Designing a minibinder against a Mytilus B box-type protein

The chemical problem at this site was how to cover a patchy surface. The target, a B box-type domain-containing protein from Mytilus, presented greasy helical faces and aromatic rings mixed with charged side chains and loops. A helical minibinder had to bury the nonpolar parts without stranding polar groups away from water. All structures and binding effects here were model predictions, and experiments might disagree.

Target sequence: MTSSVKHFCTICHDDGIFNRAVTWCTECEVLFCGNCEKSHCKSRLSKNHTIMSAEDYHKLPTFMQKISCQCRDHKKKFELYCSFHACPCCIQCIADDHQKCHDLKPLSDIIKQVKSSASVHLFEKDLKDVKVNLDTARTYLTSRITTNNTQKNKAIEKIRYM

Starting binder: SREEIRRQFRIVIDPGSSDEDALIAALRLFMVLMRRKFLLYDVYQSLSPEERRRVRERARRVIERTSHPIAKHLTAMLLQFFEEIEQ

Co-folded model of the target and the binder:
């Protein structure tokens, strides 16, 4: 039963009509017959969706067919991350399932947070490098002072035994 | 674009890149996974077997080393996707 359904237009099959699927919409994650695909491509909401042949879709490994880029409940793209539930979620999830969640972050902000942390690490490394350079310079100057004091003391001793 | 995705893979693979730069590149690849899984699949498959291995190894390293719990989780999801391809 379930294996045969992947050969039929999802829209028609939900109505009990068995029209053969011709295309797959990657955004909607739905198989279309020719007529349903035409209607889908003319809609303002879906005309920019990416379409591939159903044949190409079925050639993909099973895990590729099972992975979803959209929220199951709302069929919208994942755009947020909820730390409380440890999952990506869509905009509509805020209103429905995550209404009481206080730690929702846009996925795009995660990259910014990592960059900010990386900037602090680079600054800390720069400070370490400066400290190493200052310690090296201090060691050199201390050695020069010691050498100069030794030479001064030798000169003073020569004057005393003159 | 395919060229941009390849650029992110090169940052991940390059032993000269910092762990932070590799993590940022991995997170950008995760964003591709969430929007264009088929494009990411196709570009990853176009890498040599040695390049794919280095991507997975670097991902494991940055996951282990990052203290950012969300970045760790998202990069782990990306790594799982690549491991599924290898099976």
């Amino acid at each position: 039963m379930t294996s045969s359904v992947k050969h039929f237009c999802t829209i028609c099959h939900d109505d009990g009509i068995f029209n053969r699927a011709v295309t797959w919409c990657t955004e909607c994650e739905v198989l279309f017959c020719g007529n349903c695909e035409k209607s889908h491509c003319k809609s303002r909401l879906s005309k920019n969706h990416t379409i591939m042949s159903a044949e190409d879709y079925h050639k993909l490994p099973t895990f590729m067919q099972k992975i979803s880029c959209q929220c199951r409940d709302h069929k919208k793209k994942f755009e947020l991350y909820c730390s409380f539930h440890a999952c990506p979620c869509c905009i509509q999830c805020i209103a429905d399932d995550h209404q009481k969640c206080h730690d929702l972050k846009p996925l795009s902000d995660i990259i910014k947070q990592v960059k900010s942390s990386a900037s602090v690490h680079l600054f800390e490394k720069d400070l370490k490098d400066v400290k190493v350079n200052l310690d090296t310079a201090r060691t050199y100057l201390t050695s020069r002072i010691t050498t100069n004091n030794t030479q001064k003391n030798k000169a003073i001793e020569k004057i005393r035994y003159m | 674009s395919r060229e941009e995705i390849r650029r992110q893979f090169r940052i991940v693979i390059d032993p000269g890149s910092s762990d932070e730069d590799a993590l940022i590149a991995a997170l950008r690849l995760f964003m591709v996974l969430m929007r264009r899984k088929f494009l990411l699949y196709d570009v990853y498959q176009s890498l040599s077997p040695e390049e794919r291995r280095r991507v997975r190894e670097r991902a494991r390293r940055v996951i282990e080393r990052t203290s950012h719990p969300i970045a760790k989780h998202l990069t782990a999801m990306l790594l799982q996707f690549f491991e599924e391809i290898e099976q």

A script chose the mutations, all in the binder. Each mutant was compared with the working design, meaning the best one so far.

The first mutant combined R28K, F38E and E84D. Binder Arg28 sat near the like-charged target Lys115, Phe38 lay against target Trp24, Thr26, Met52, Tyr57, Leu60 and Met64, and Glu84 touched target Phe63. Once these mutations were made, the binder was predicted to grip more tightly, and this became the working design. Lys28 and Asp84 kept the same neighbors, while Glu38 gave up most of the nonpolar contact, stayed against Thr26 and hydrogen-bonded to Trp24. An indole NH suits a carboxylate, which may explain the gain, though no mutation was tested alone.

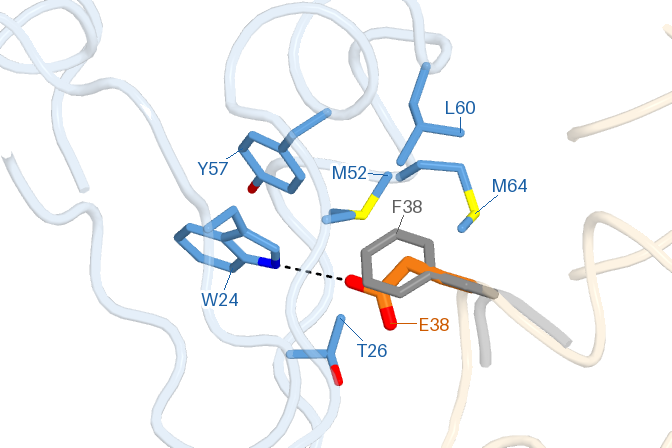
F38E beside target Trp24, Thr26 and Met64, with the old side chain gray, the new one orange and target residues blue. Throughout, dashed lines are the polar contacts of just the one model drawn; the description keeps to bonds found in a majority of the models.

Next came L23I and L74W. Leu23, in binder helix 2, rested on target Val114, and Leu74, in helix 5, on target Tyr81. Binding was evaluated computationally, and the pair helped, so both were kept. Ile23 only grazed Val114, but Trp74 reached across target Tyr81, Leu107 and Ile110, and binder Met31 gained contact with target Ile111. The larger ring plausibly filled space on this nonpolar face, although a few contacts were lost elsewhere.

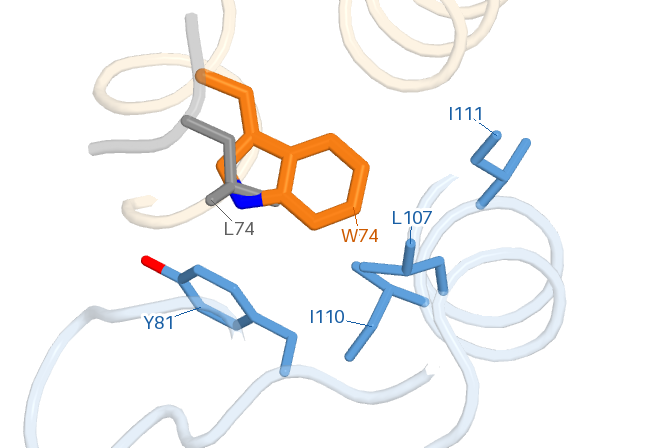
L74W among target Tyr81, Leu107, Ile110 and Ile111.

R35T was paired with E57A. Binder Arg35 touched target Leu107 but lay close to the positive target Lys77, while Glu57 had no steady partner. The predicted call was better, and both joined the working design. Thr35 just brushed target Cys69, Phe78 and Leu107, Ala57 made no lasting contact, and binder Ser67 gained a hydrogen bond to the backbone of target His121. Relief of charge repulsion was a reasonable guess.

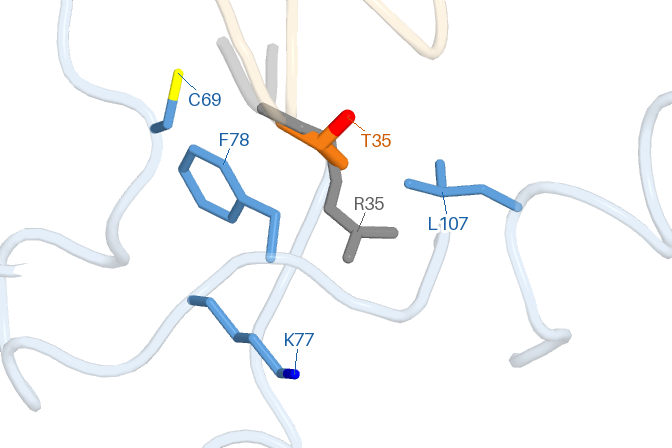
R35T near target Cys69, Lys77, Phe78 and Leu107.

Another mutant carried L27A, R36D and K37P. Binder Leu27 packed against target Ile111 and Val114, and Arg36 grazed target Thr50 and Cys69. Lys37, in helix 3, hydrogen-bonded to the backbone of target Met64 and Ile67 and lay against both and Cys69. Per the model, this set probably lowered affinity sharply, and it was dropped. No reliable complex emerged. Alanine offers little to bury, and proline cannot donate hydrogen bonds, so either could have contributed.

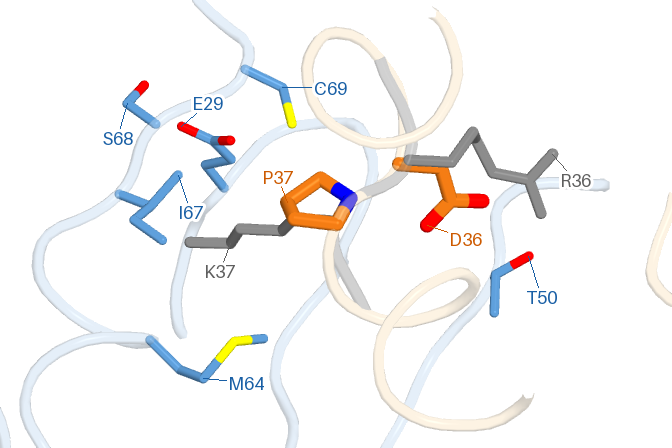
K37P and R36D, laid onto the earlier design's pose, near target Thr50, Met64, Ile67 and Cys69.

K37I and E38V changed the binder lysine bonded to the target backbone and the glutamate bonded to target Trp24. The predicted effect, judged against the working design, was a large reduction. The model could not place the binder with confidence. Both replacements were purely nonpolar, so neither could have supplied the original hydrogen bonds.

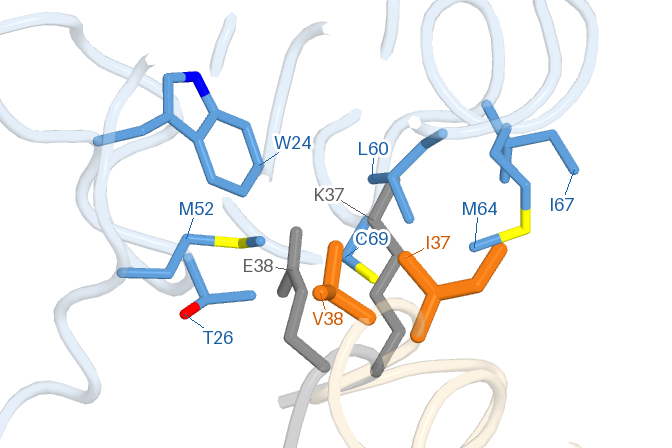
K37I and E38V near target Trp24, Thr26, Met64 and Ile67.

I24S came with I85V. Binder Ile24 covered target Ile111, Val114 and Lys115, and Ile85 touched target Phe63. Under these mutations, predicted affinity fell steeply. Val85 still reached Phe63, but Ser24 kept only Lys115, and hydrogen bonds from binder Ser67 and His68 to target Glu124 and Ser117 disappeared. A small polar residue probably left the greasy helix face poorly covered.

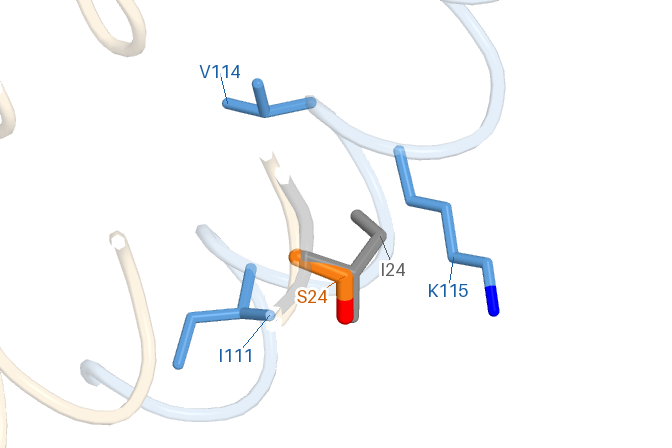
I24S against target Ile111, Val114 and Lys115.

K28R and K37T altered binder Lys28, by now resting on target Ile111, and the backbone-binding Lys37. With both made, the binder was expected to hold on far more loosely. Its position became uncertain. The starting design had docked with Arg28, so suspicion fell on Thr37, which was likely too short to reach the target backbone.

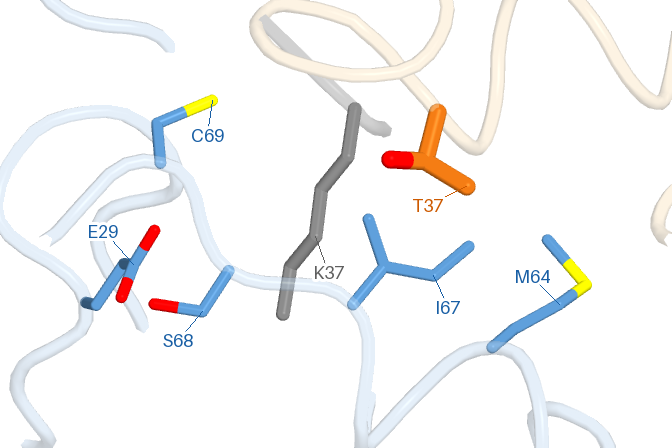
K37T near target Met64, Ile67 and Cys69.

R65Y was combined with H73V. Arg65, in binder helix 4, formed a salt bridge with target Asp126, while His73 only skimmed target Tyr81 and Ala86. In the computed evaluation, the pair hurt binding badly. Tyr65 found no steady partner, and Val73 grazed Tyr81. Binder Asp19 and Ile23 also left target Leu122, and Glu20 lost its hydrogen bond to target Ser119. The salt bridge may have helped hold this end of the target helix against the binder.

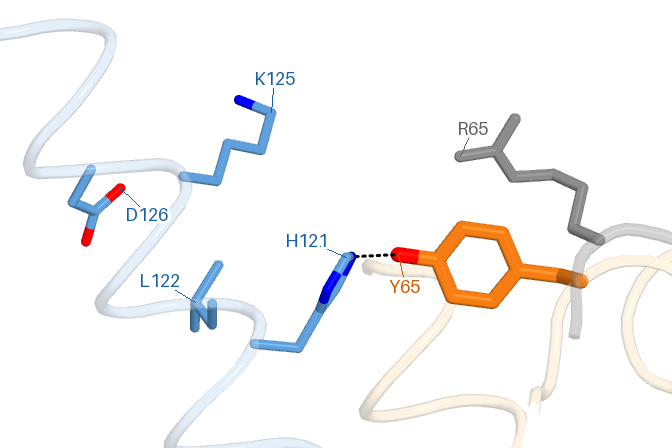
R65Y near target His121, Leu122, Lys125 and Asp126.

I23V, M31R and H68N went in together. Binder Ile23 touched target Leu122, and Met31 lay on target Leu107, Ser108 and Ile111. His68, in a binder loop, packed against target Val114 and His121, hydrogen-bonded to Ser117 and used its backbone to bond to His121. The model's call was much worse. Val23 lost steady contact, Asn68 retained only Val114, and the salt bridge to target Asp126 vanished. Arg31 still touched Leu107 and Ile111, but brought a charge to a nonpolar patch. Any of these could have mattered.

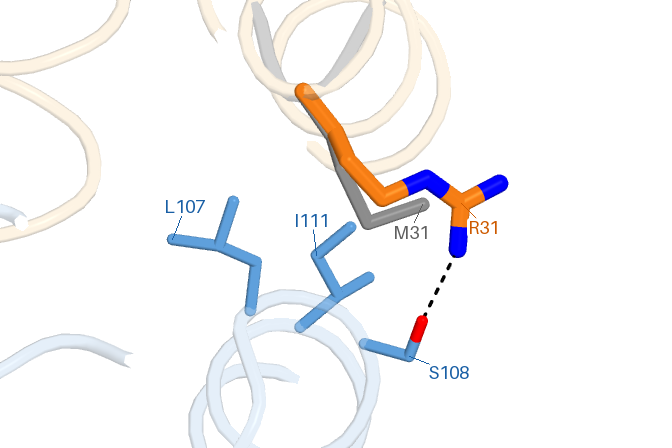
M31R against target Leu107, Ser108 and Ile111.

E38M and H68P replaced the binder's partner for target Trp24 and the histidine beside target Ser117 and His121. According to the model, they probably cut affinity greatly. Met38 touched target Thr26 and Leu60 without bonding to Trp24, Pro68 merely brushed target Ser117 and Ala118, and the Asp126 salt bridge was lost. The added nonpolar contact apparently could not repay the missing polar interactions.

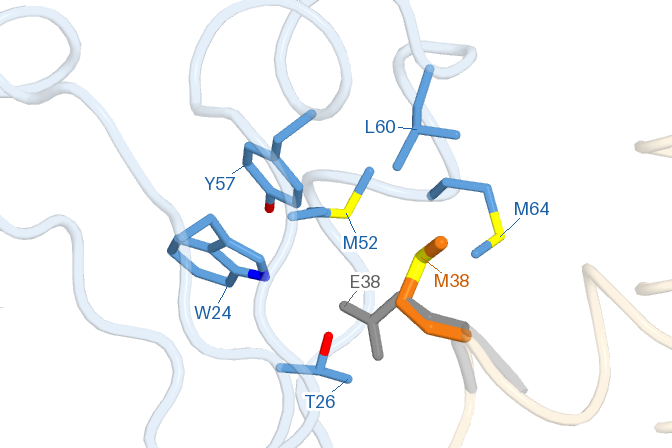
E38M near target Trp24, Thr26 and Leu60.

R36Q and R65K changed binder Arg36, lightly touching target Thr50 and Cys69, and Arg65, paired with target Asp126. Their computed effect on binding was a reduction. Gln36 grazed Cys69, while Lys65 skimmed target Leu122 and Lys125 and made no salt bridge. Positive charge alone seemed insufficient, perhaps because arginine reaches farther and can meet a carboxylate along a broad edge.

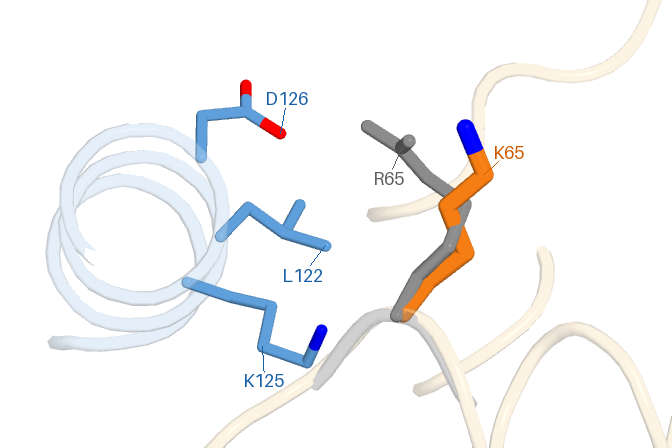
R65K near target Leu122, Lys125 and Asp126.

M31R was also tried with T35K. Binder Met31 covered target Leu107, Ser108 and Ile111, and Thr35 sat lightly by target Cys69, Phe78 and Leu107. Under this pair, modelled affinity dropped a long way. No dependable binding arrangement was found. Adding positive charges beside a greasy patch, one of them likely near target Lys77, was a plausible cause.

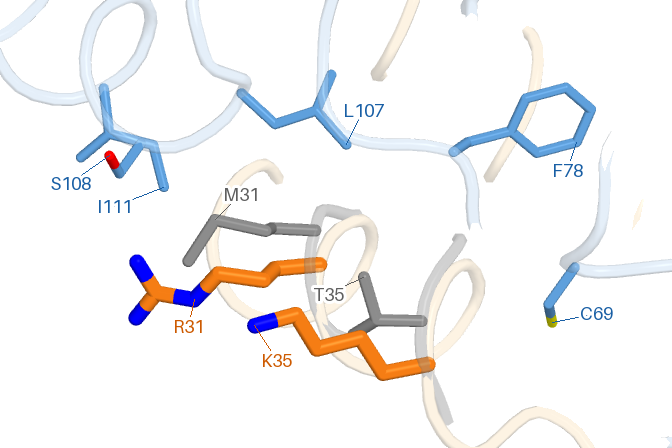
M31R and T35K near target Phe78, Leu107 and Ile111.

K37M, R65D and I85F changed the binder residues facing the target's Met64 and Ile67 backbone, Asp126 and Phe63, respectively. Once they were made, the predicted grip was far weaker. The complex was too uncertain for contacts to be read. Methionine resembles lysine in shape but lacks its hydrogen-bond donor, and Asp65 would have faced another acid.

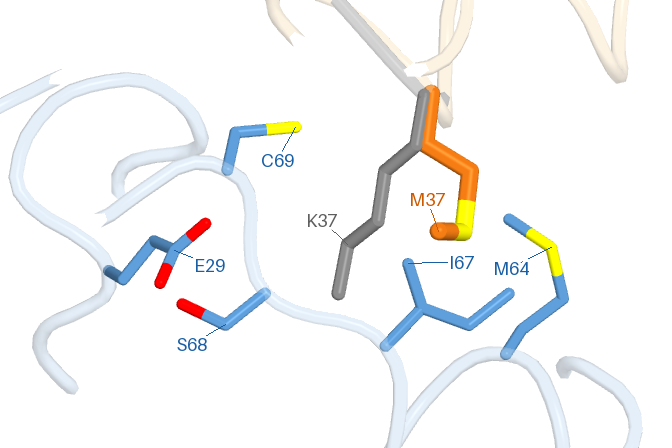
K37M, laid onto the earlier design's pose, near target Met64, Ile67 and Cys69.

K37Q and R65F again replaced the binder's backbone-binding lysine and its partner for target Asp126. When binding was modelled, they did severe harm. The binder had no trustworthy placement. Glutamine can donate hydrogen bonds, but is shorter than lysine and uncharged, and phenylalanine cannot form a salt bridge. The two effects could not be separated.

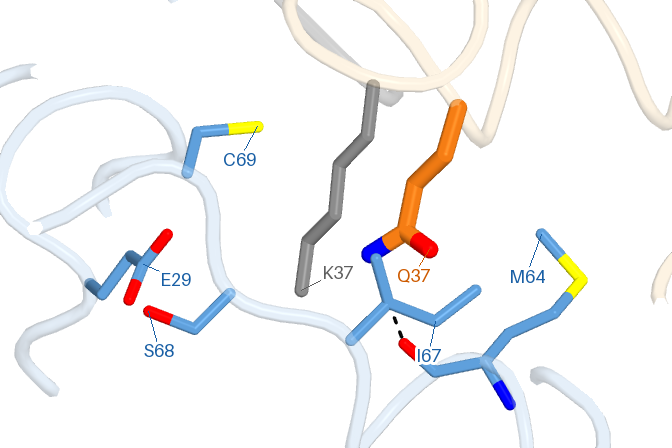
K37Q near target Met64, Ile67 and Cys69.

Y41H, H68N and W74M followed. Binder Tyr41 lay on target Leu60, Pro61 and Met64, and His68 engaged target Val114, Ser117 and His121. Trp74 hydrogen-bonded to target Tyr81 and packed against it, Leu107, Ile110 and Ile111. The computed verdict was far worse. The model settled on no convincing complex, perhaps because shrinking all these side chains removed too much buried surface.

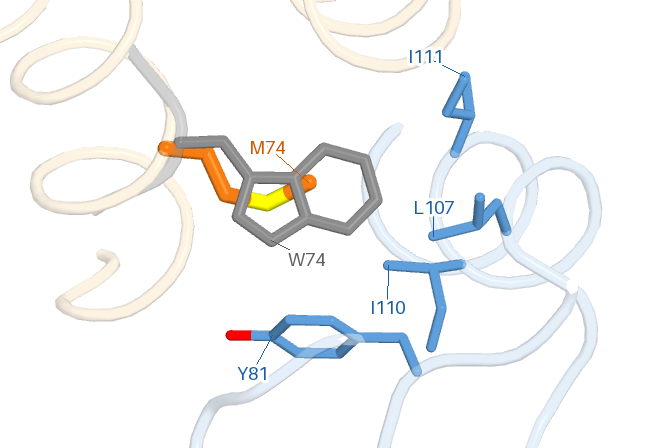
W74M, laid onto the earlier design's pose, among target Tyr81, Leu107, Ile110 and Ile111.

H68T came with F81W. Binder His68 sat by target Ser117 and His121, while binder Phe81 nestled against target Phe63, Met64 and Ile67. Per the model, affinity probably fell heavily. Docking was again unreliable. Threonine may have been too short for the histidine's contacts, or tryptophan too bulky for the phenylalanine's place.

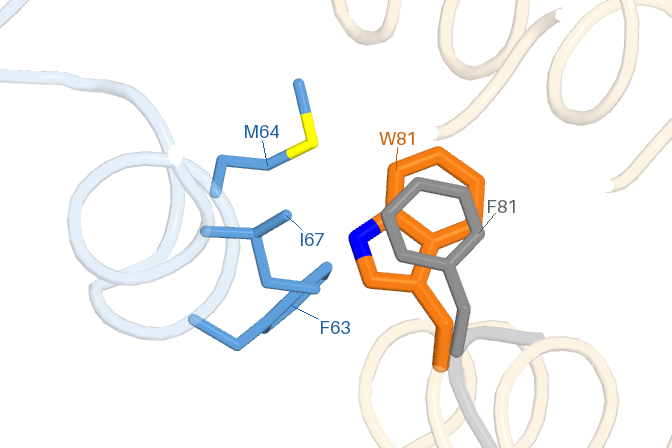
F81W against target Phe63, Met64 and Ile67.

Y41W and F81Y enlarged the binder rings flanking target Met64, with Tyr41 also touching target Leu60 and Pro61, and Phe81 target Phe63 and Ile67. The expected effect on binding was a major reduction. No credible complex was obtained. Crowding or a buried hydroxyl could explain this, but there were no contacts to check.

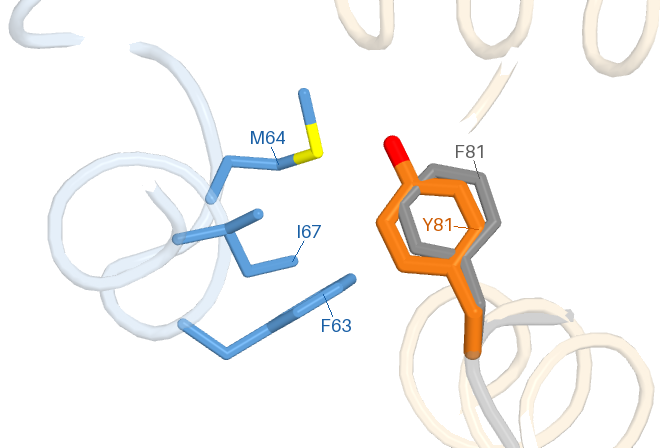
F81Y, laid onto the earlier design's pose, against target Phe63, Met64 and Ile67.

R36N, P69R and D84Y changed peripheral binder positions. Arg36 grazed target Thr50 and Cys69, Pro69 grazed target His121, and Asp84 touched target Phe63. Under these mutations, predicted affinity went down markedly. Asn36 and Arg69 made only glancing contacts, Tyr84 stayed on Phe63, and binder Lys37 gained a salt bridge to target Glu29. However, binder helix 2 lost its contacts with target Ser119 and Leu122. The local changes did not explain that loss.

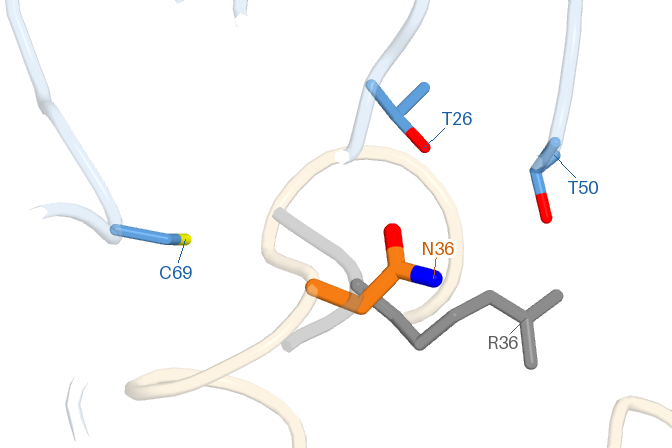
R36N near target Thr26, Thr50 and Cys69.

The best design overall was therefore the third mutant, carrying L23I, R28K, R35T, F38E, E57A, L74W and E84D. It was predicted to bind far better than the start, with a confidently modelled interface.

Final binder: SREEIRRQFRIVIDPGSSDEDAIIAALKLFMVLMTRKELLYDVYQSLSPEERRRVRARARRVIERTSHPIAKHWTAMLLQFFEDIEQ

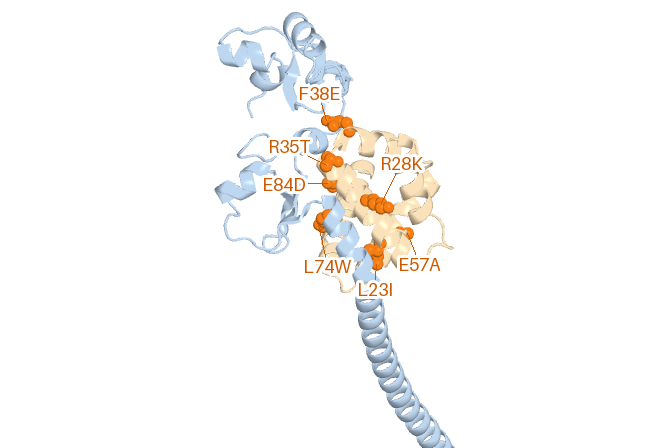
The whole final complex, with the target pale blue, the binder pale orange and side chains that differ from the start as orange spheres.

Because mutations always came in groups, the preferences at single positions remained inferences. The predictions favored nonpolar cover for the target helix bearing Leu107, Ile110, Ile111 and Val114, supplied by binder Ile24, Leu27, Met31, Ile70 and a large Trp74 that also engaged target Tyr81. Around target Pro61, Phe63 and Met64, they favored binder Tyr41, Phe81 and Ile85, with no support for larger rings.

They also favored specific polar partners: binder Lys37 for the backbone of target Met64 and Ile67, Glu38 for target Trp24, Arg65 for target Asp126, and Ser67 and His68 for the stretch from target Ser117 to Glu124. Every mutant that replaced Lys37 lost a reliable complex, and even lysine did not reproduce the salt bridge of Arg65. The changes to avoid, on these predictions, were removing those polar groups, shrinking the buried nonpolar side chains, and putting positive charge at binder positions 31 and 35.